Student: The target is the bacterial UPF0311 protein A3K87_08215.

Target sequence: MNSKPSSTSRRGALIAGITAMATLADARAADAPPSGVATPTSERIPVVLPRTEFVYEAIVDIAAPMTLGASPFGERFMVPITGGSFEGPGLRGTVLAGGADRQLLRRDGAKNLDAVYELKTDDGVVISVRNTVLSRNPKNAPRYVFSTLQIVAPEGKYGWLNDFVYVGTLDALRPQREAVVIRVYKIV

Starting minibinder: DREDDDLQALIEELLDELYAGNGDLTDDEVRDVIREIVEEYAEKNPDVDPDRVERLLAALFFP

The two are predicted to dock like this:
């Protein structure tokens, strides 16, 4: 909540402090340019590069993809999720079977992935995940494979998972394993 | 339907073939292999839409 300080200041116990603070405030007002030029937003709200912190890595086992046919939006696929594991600081367990990654190959050649599944911690807590990936694999250019995630945990030990915005990466483990590697980071 | 089932079986077969021989290739080299596999299959199976099969294979190989 951004609230401006009240212009009303207490007079009694703060006379020496208020005088100093009022003097500083008056000096800042006196230094303000006497013009109609609006203050740029970057001077009021500095541009700061957001940071990420690692949360966990998941190895997500998958089954053979199922083609779902052409649609007005492009070709559709479903990739069943069959299991796996995840691990990070204070957070480890298994990927539950029964979820799926539903995909769209767009008409422009990019792919949208929408994976919904659950994690189960070693101490028995089930966490819900929705991972929405943008995958671009253009000729003669680097791949772009990044995601946003929604993570919902029950209240308690893992409830902090509900308090962040998440981004992630995805890499294939084939042919060595029928799986993908997902790394998850929170915005801080 | 039956055409969708045939396509599913084809895609699974070709994807397995693609994984069996191409672990060390670059992404562009894999695309060339995909094109070769699809072209060879289409020569023997004229009812196949090779452009669509190529797109599906590439989309499934590159997650």
């Amino acid at each position: 909540m951004n609230s401006k300080p009240s212009s009303t200041s207490r007079r009694g116990a703060l006379i020496a402090g208020i005088t100093a603070m009022a003097t500083l405030a008056d000096a800042r007002a006196a230094d303000a340019p006497p013009s109609g030029v609006a203050t740029p937003t970057s001077e009021r709200i500095p541009v700061v590069l957001p940071r990420t912190e690692f949360v966990y890595e998941a190895i997500v086992d998958i089954a053979a993809p199922m083609t779902l046919g052409a649609s007005p939006f492009g070709e559709r696929f479903m990739v069943p999720i069959t299991g796996g594991s995840f691990e990070g600081p204070g957070l480890r367990g298994t990927v539950l079977a029964g979820g799926a990654d539903r995909q769209l190959l767009r008409r422009d050649g990019a792919k949208n992935l929408d994976a919904v599944y659950e994690l189960k911690t070693d101490d028995g807590v089930v966490i819900s995940v929705r991972n929405t990936v943008l995958s671009r694999n253009p000729k003669n250019a680097p791949r772009y494979v990044f995601s946003t995630l929604q993570i919902v945990a029950p209240e308690g030990k893992y409830g902090w998972l509900n308090d962040f915005v998440y981004v992630g990466t995805l890499d294939a483990l084939r042919p060595q394993r029928e799986a993908v590697v997902i790394r998850v980071y929170k915005i801080v | 339907d039956r055409e969708d089932d045939d396509l599913q079986a084809l895609i699974e077969e070709l994807l397995d073939e693609l994984y069996a021989g191409n672990g060390d290739l670059t992404d562009d080299e894999v695309r060339d292999v995909i094109r070769e596999i699809v072209e060879e299959y289409a020569e023997k199976n004229p009812d196949v839409d090779p452009d669509r099969v190529e797109r599906l294979l590439a989309a499934l190989f590159f997650p």

Tutor: Every structure and outcome here comes from computational prediction, not from measurement.

Student: Is the first trial, tyrosine in place of the binder's Ala59 and tryptophan in place of Pro63, good or bad for binding?

Tutor: Bad, by prediction. Ala59, in helix 3, rests against the target's Phe77 and Leu105, and the terminal Pro63 against the target's Leu170 and Ala172. The variant cannot be placed reliably. Bulky rings may crowd these spots, but neither swap is tested alone.

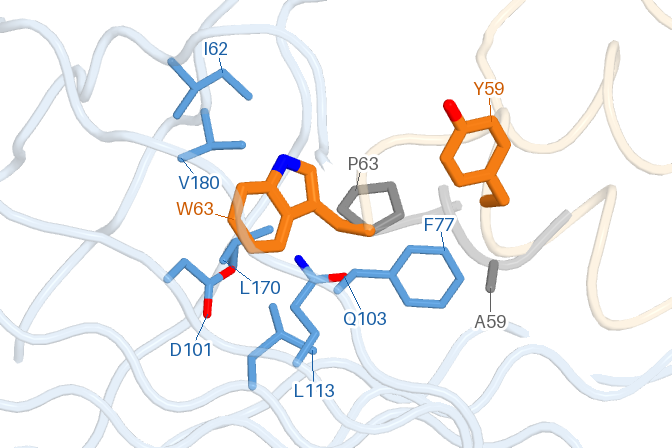
Tyrosine in place of Ala59 and tryptophan in place of Pro63 near target Phe77 and Leu170, with old side chains gray, new ones orange and target residues blue. In every panel, a dashed line is a polar contact in that particular model; the description keeps to bonds found in a majority of the models.

Student: Is it true that isoleucine in place of Gln8 weakens binding?

Tutor: No, predicted binding is comparable to the start. Gln8, in helix 1, hydrogen-bonds to the target's Pro65 and Thr67. Isoleucine cannot form those bonds and finds no lasting contact, and the binder shifts, so the bonds seem dispensable.

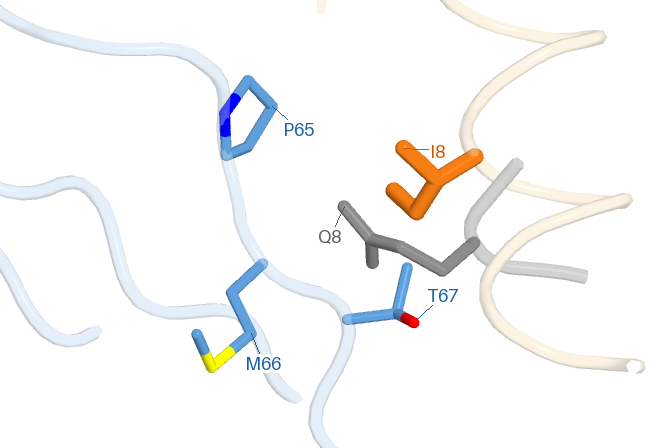
Isoleucine in place of Gln8, beside target Pro65, Met66 and Thr67.

Student: Say whether serine in place of Gln8 raises binding.

Tutor: It doesn't; modelled binding is flat. The short serine loses glutamine's contacts, and binder Tyr19 leaves target Arg174. New contacts may compensate: binder Asp4 bonds to target Thr67, while binder Leu15 and Tyr19 meet target Pro175.

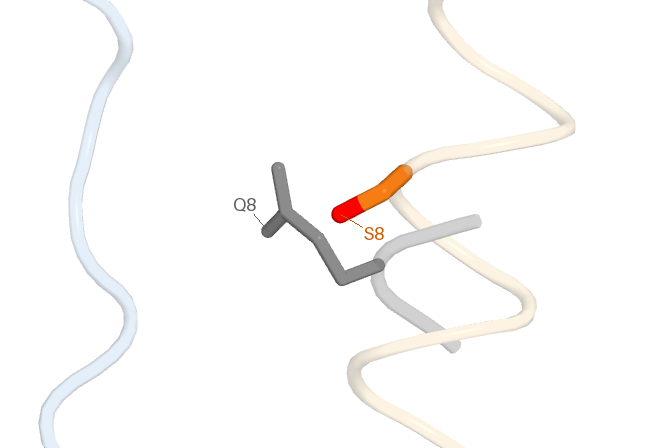
Serine in place of Gln8, with the old binder laid onto the new pose.

Student: With isoleucine in place of Leu15 and glutamine in place of Ala59, would the binder hold on more firmly?

Tutor: No, less firmly in the prediction, so the start remains the best design so far. Leu15 only grazes the target's Pro65 and Arg174, while Ala59 sits on a hydrophobic patch. Polar glutamine may suit that patch poorly, but with paired swaps and no dependable pose, the cause stays open.

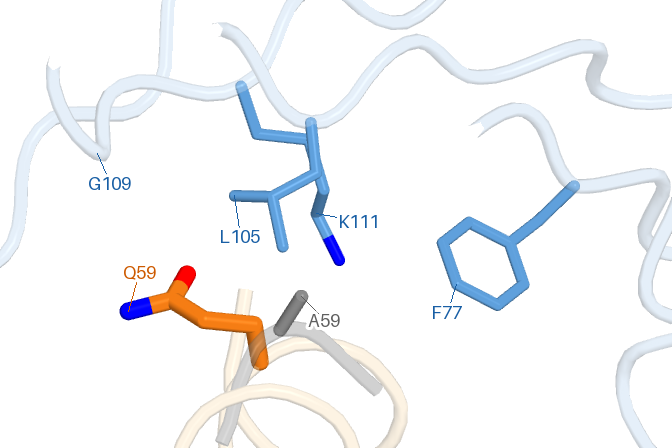
Glutamine in place of Ala59, near target Phe77, Leu105 and Lys111.

Student: Good or bad for binding: glutamate in place of Asp4?

Tutor: Good, as computed, and it is carried forward. Asp4, in helix 1, has no stable partner, whereas the longer glutamate just reaches target Thr67. The binder shifts, bringing its Leu15 against target Arg174 and Pro175 and its Leu60 against Thr67, while its Gln8 loses its bonds to Thr67. The gain may owe more to this repositioning than to glutamate's light contact.

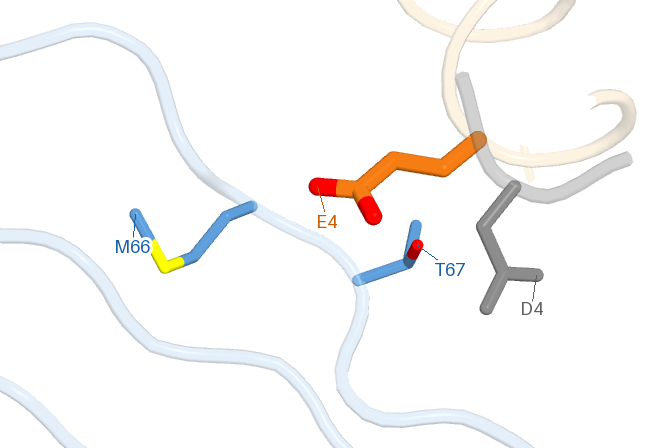
Glutamate in place of Asp4 near target Met66 and Thr67, with the old binder laid onto the new pose.

Student: Does arginine in place of Glu13 bind more poorly than the best design so far?

Tutor: Yes, predicted binding is far poorer. Glu13, in helix 1, has no persistent contact with the target, and the variant has no trustworthy placement. The swap reverses a charge, but the contacts don't explain the loss.

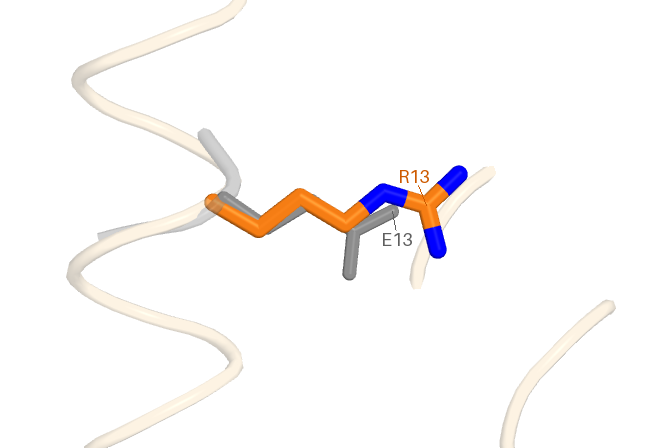
Arginine in place of Glu13, with the variant laid onto the earlier design's pose.

Student: Say whether tyrosines in place of Ile11 and Phe61 raise binding.

Tutor: They do, by a large predicted margin, and both stay. Each old residue merely brushes target Arg174. Tyr11, in helix 1, lies against the target's Pro65, Arg174 and Glu178 and hydrogen-bonds to the last two, so a ring tipped with a hydroxyl seems to suit this partly charged surface. Tyr61, in helix 3, also leans on Arg174, with hydrogen bonds involving the backbones. Elsewhere, binder Asp27 gains a salt bridge to target Arg143. Neither tyrosine can be credited separately.

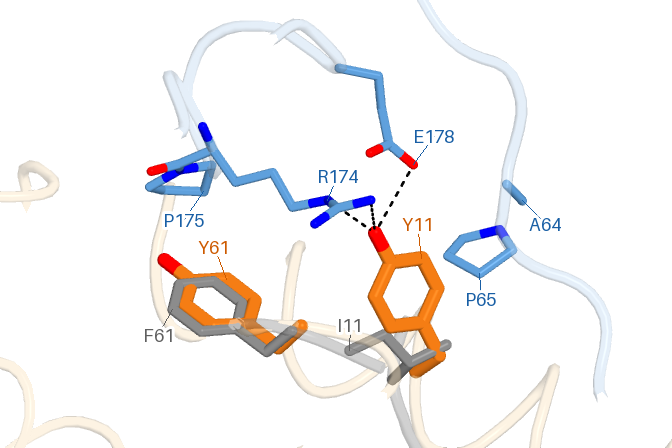
Tyrosines in place of Ile11 and Phe61, near target Pro65, Arg174 and Glu178.

Student: Would tryptophan in place of Gln8 make the binder hold on more firmly?

Tutor: No, far less firmly, the model predicts. By now Gln8 only skims the target's Ala64 and Pro65. Tryptophan settles against Ala64, but binder Tyr11 loses its contact with Pro65. Isoleucine and serine are tolerated in the starting design, so the trouble may be a large ring disturbing its new neighbor.

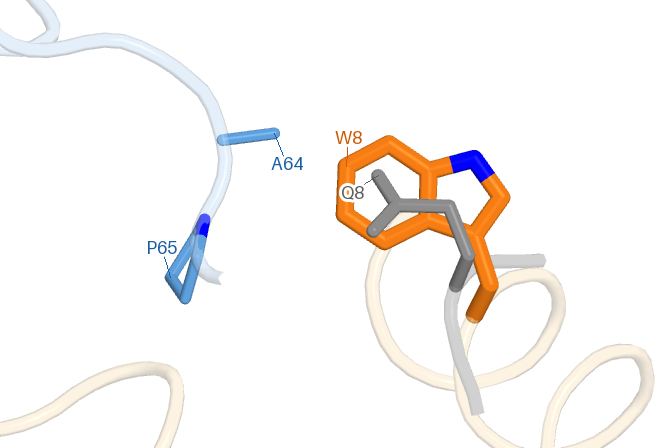
Tryptophan in place of Gln8, beside target Ala64 and Pro65.

Student: Are aspartates in place of Arg31 and Ala59 good or bad for binding?

Tutor: Very bad, by prediction. Arg31, in helix 2, hydrogen-bonds to target Asn137; aspartate loses that hold, and binder Asp27 also lets go of Asn137. Asp59 still meets target Phe77, putting a charge against a hydrophobic surface. Either change could be costly.

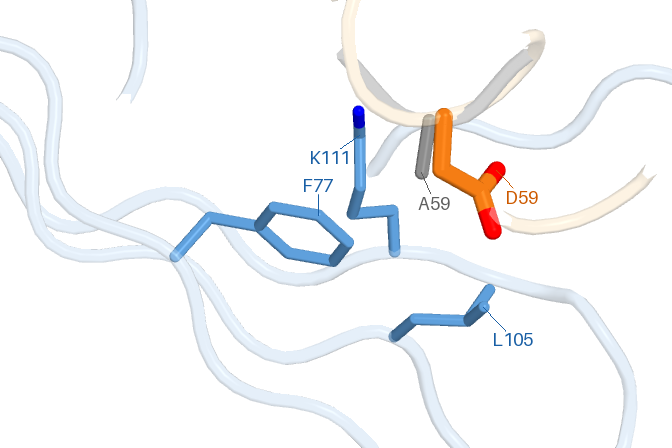
Aspartate in place of Ala59, near target Phe77, Leu105 and Lys111.

Student: Is it true that methionine in place of Leu60 weakens binding?

Tutor: No, it is predicted to bind more strongly and becomes the best design so far. This helix 3 position keeps its contacts with the target's Pro65 and Phe77 and its backbone bond to target Arg174. Methionine also reaches target Thr67, as binder Leu7 now does. Its longer, flexible chain probably fits the surface better.

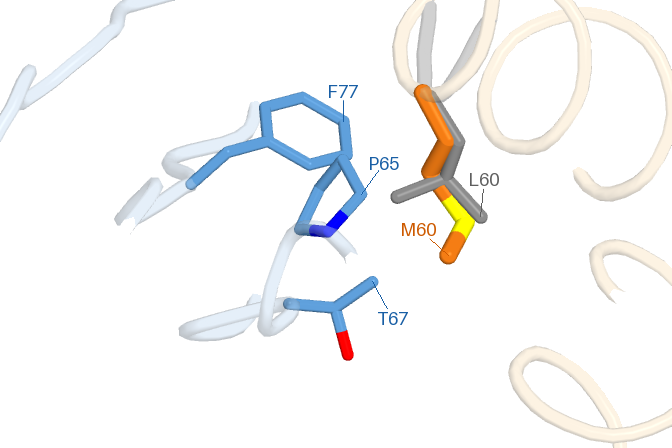
Methionine in place of Leu60, among target Pro65, Thr67 and Phe77.

Student: Say whether leucine in place of Glu4, with aspartate in place of Tyr11, raises binding.

Tutor: It doesn't; it sharply lowers predicted binding. Leucine still touches target Thr67 but lacks the hydrogen bonds Glu4 now makes there. Asp11 forms a salt bridge with target Arg174, yet gives up tyrosine's broad contact with the target's Ala64, Pro65 and Glu178. The bridge apparently cannot repay the combined losses.

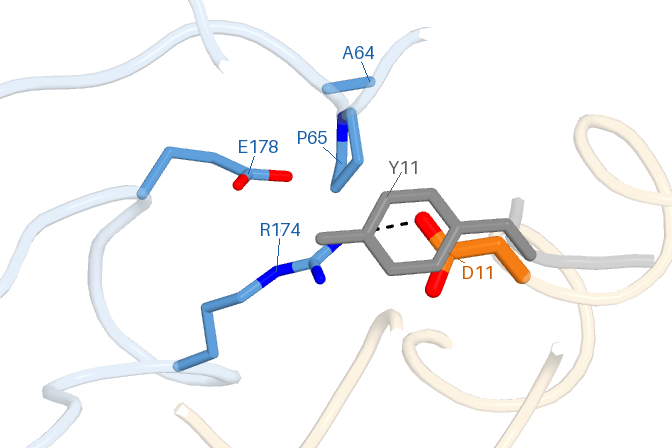
Aspartate in place of Tyr11, near target Ala64, Pro65, Arg174 and Glu178.

Student: With arginine in place of Glu4, glutamate in place of Asp27 and alanine in place of Arg52, would the hold be firmer?

Tutor: No, it is expected to be weaker. Arg4 keeps only a bond to the backbone of target Thr67. Glu27 preserves the links to target Asn137 and Arg143, though binder Arg31 loses its bonds to Asn137. Ala52 forfeits a salt bridge from helix 3 to target Glu75. Any of these losses may contribute.

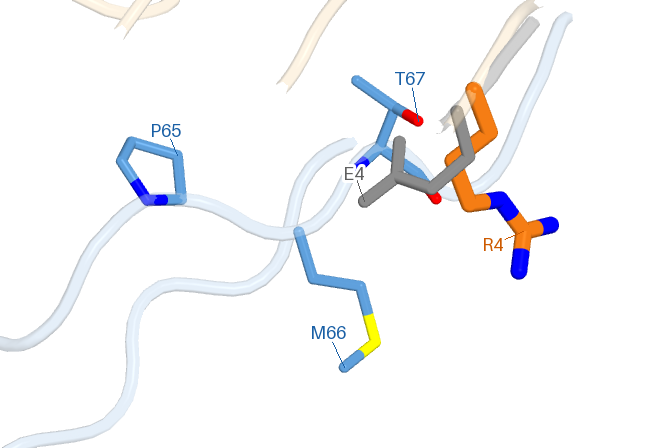
Arginine in place of Glu4, near target Pro65, Met66 and Thr67.

Student: Good or bad: serine in place of Asp1, leucine in place of Ala9 and arginine in place of Tyr19?

Tutor: Neither, for predicted binding, so this variant is set aside. Positions 1 and 9 have no regular partner before or after. Tyr19, in helix 1, lies against the target's Pro175 and Gln176; arginine leaves Gln176 but adds a bond to Pro175's backbone. Binder Glu4 meanwhile loses target Thr67, perhaps offsetting any gain.

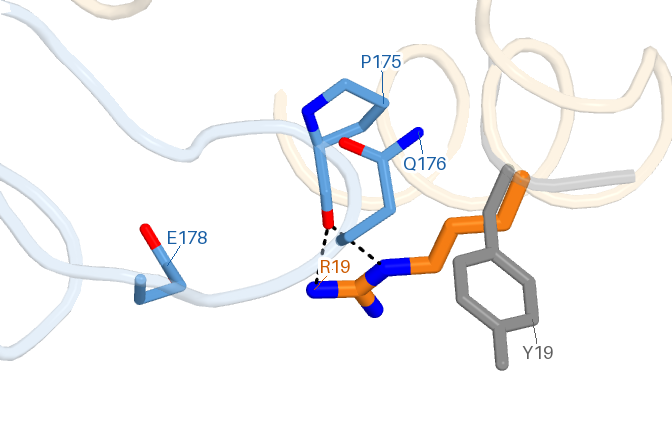
Arginine in place of Tyr19, near target Pro175, Gln176 and Glu178.

Student: Do alanines in place of Asp6 and Leu7, with arginine in place of Tyr19, give poorer binding?

Tutor: No, computed binding is stronger, and all three are kept. Position 6 stays out of steady contact, Ala7 gives up leucine's contact with target Thr67, and Arg19 again bonds to target Pro175. Binder Glu4 now bonds to the backbone of target Gly69, and binder Gln8 to Thr67. This rearrangement along helix 1 may help, but the trial isolates no single swap.

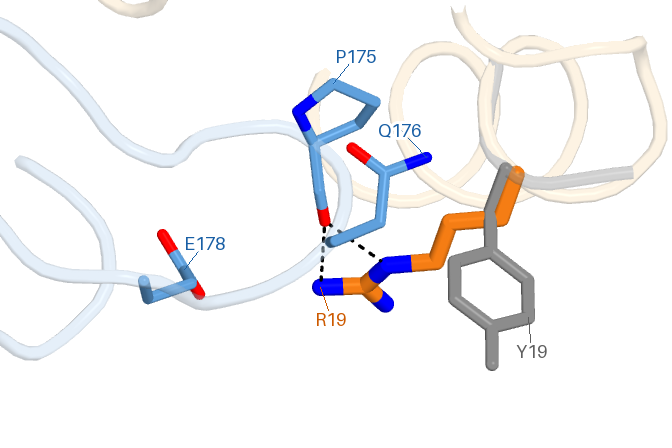
Arginine in place of Tyr19, beside target Pro175, Gln176 and Glu178.

Student: Say whether threonine in place of Gly23 raises binding.

Tutor: It doesn't; predicted binding is flat, and glycine stays. Neither residue engages the target steadily from this loop, which may be why the swap matters little.

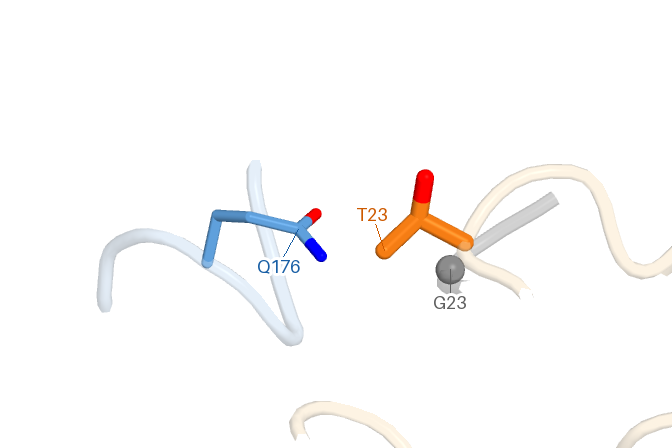
Threonine in place of Gly23, with target Gln176.

Student: Which design ranks best overall?

Tutor: The one carrying Glu4, Ala6, Ala7, Tyr11, Arg19, Met60 and Tyr61. Its interface is modelled with confidence, and its predicted binding is far better than the start's.

Final sequence: DREEDAAQALYEELLDELRAGNGDLTDDEVRDVIREIVEEYAEKNPDVDPDRVERLLAAMYFP

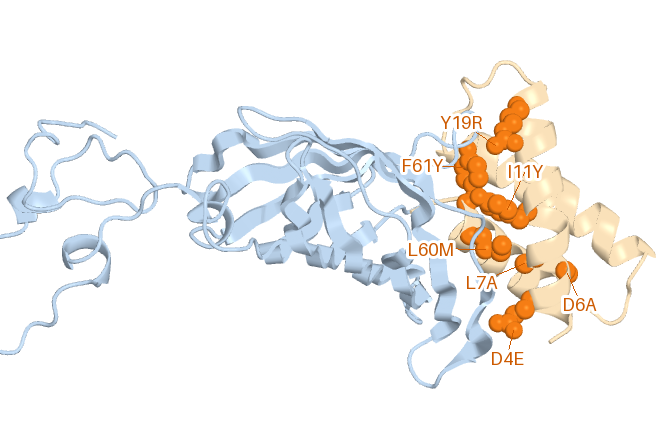
The final complex, with the target pale blue, the binder pale orange and side chains that differ from the start as orange spheres.

Student: What does this target want from a binder?

Tutor: The predictions favor tyrosines at binder positions 11 and 61, tested together, combining ring contact with hydrogen bonds around target Arg174. They favor flexible, hydrophobic methionine at 60, against target Pro65 and Phe77, and glutamate over aspartate at 4, near target Thr67. The best design also keeps polar links: Asp27 and Arg31 to target Asn137, Asp27 to target Arg143, and Arg52 to target Glu75. Either tyrosine or arginine at 19 can meet target Pro175.

The predictions disfavor tryptophan at 8 and arginine at 13. Small alanine looks safest at 59, and aspartate looks risky at 11 or 31, though those lessons all come from combined swaps.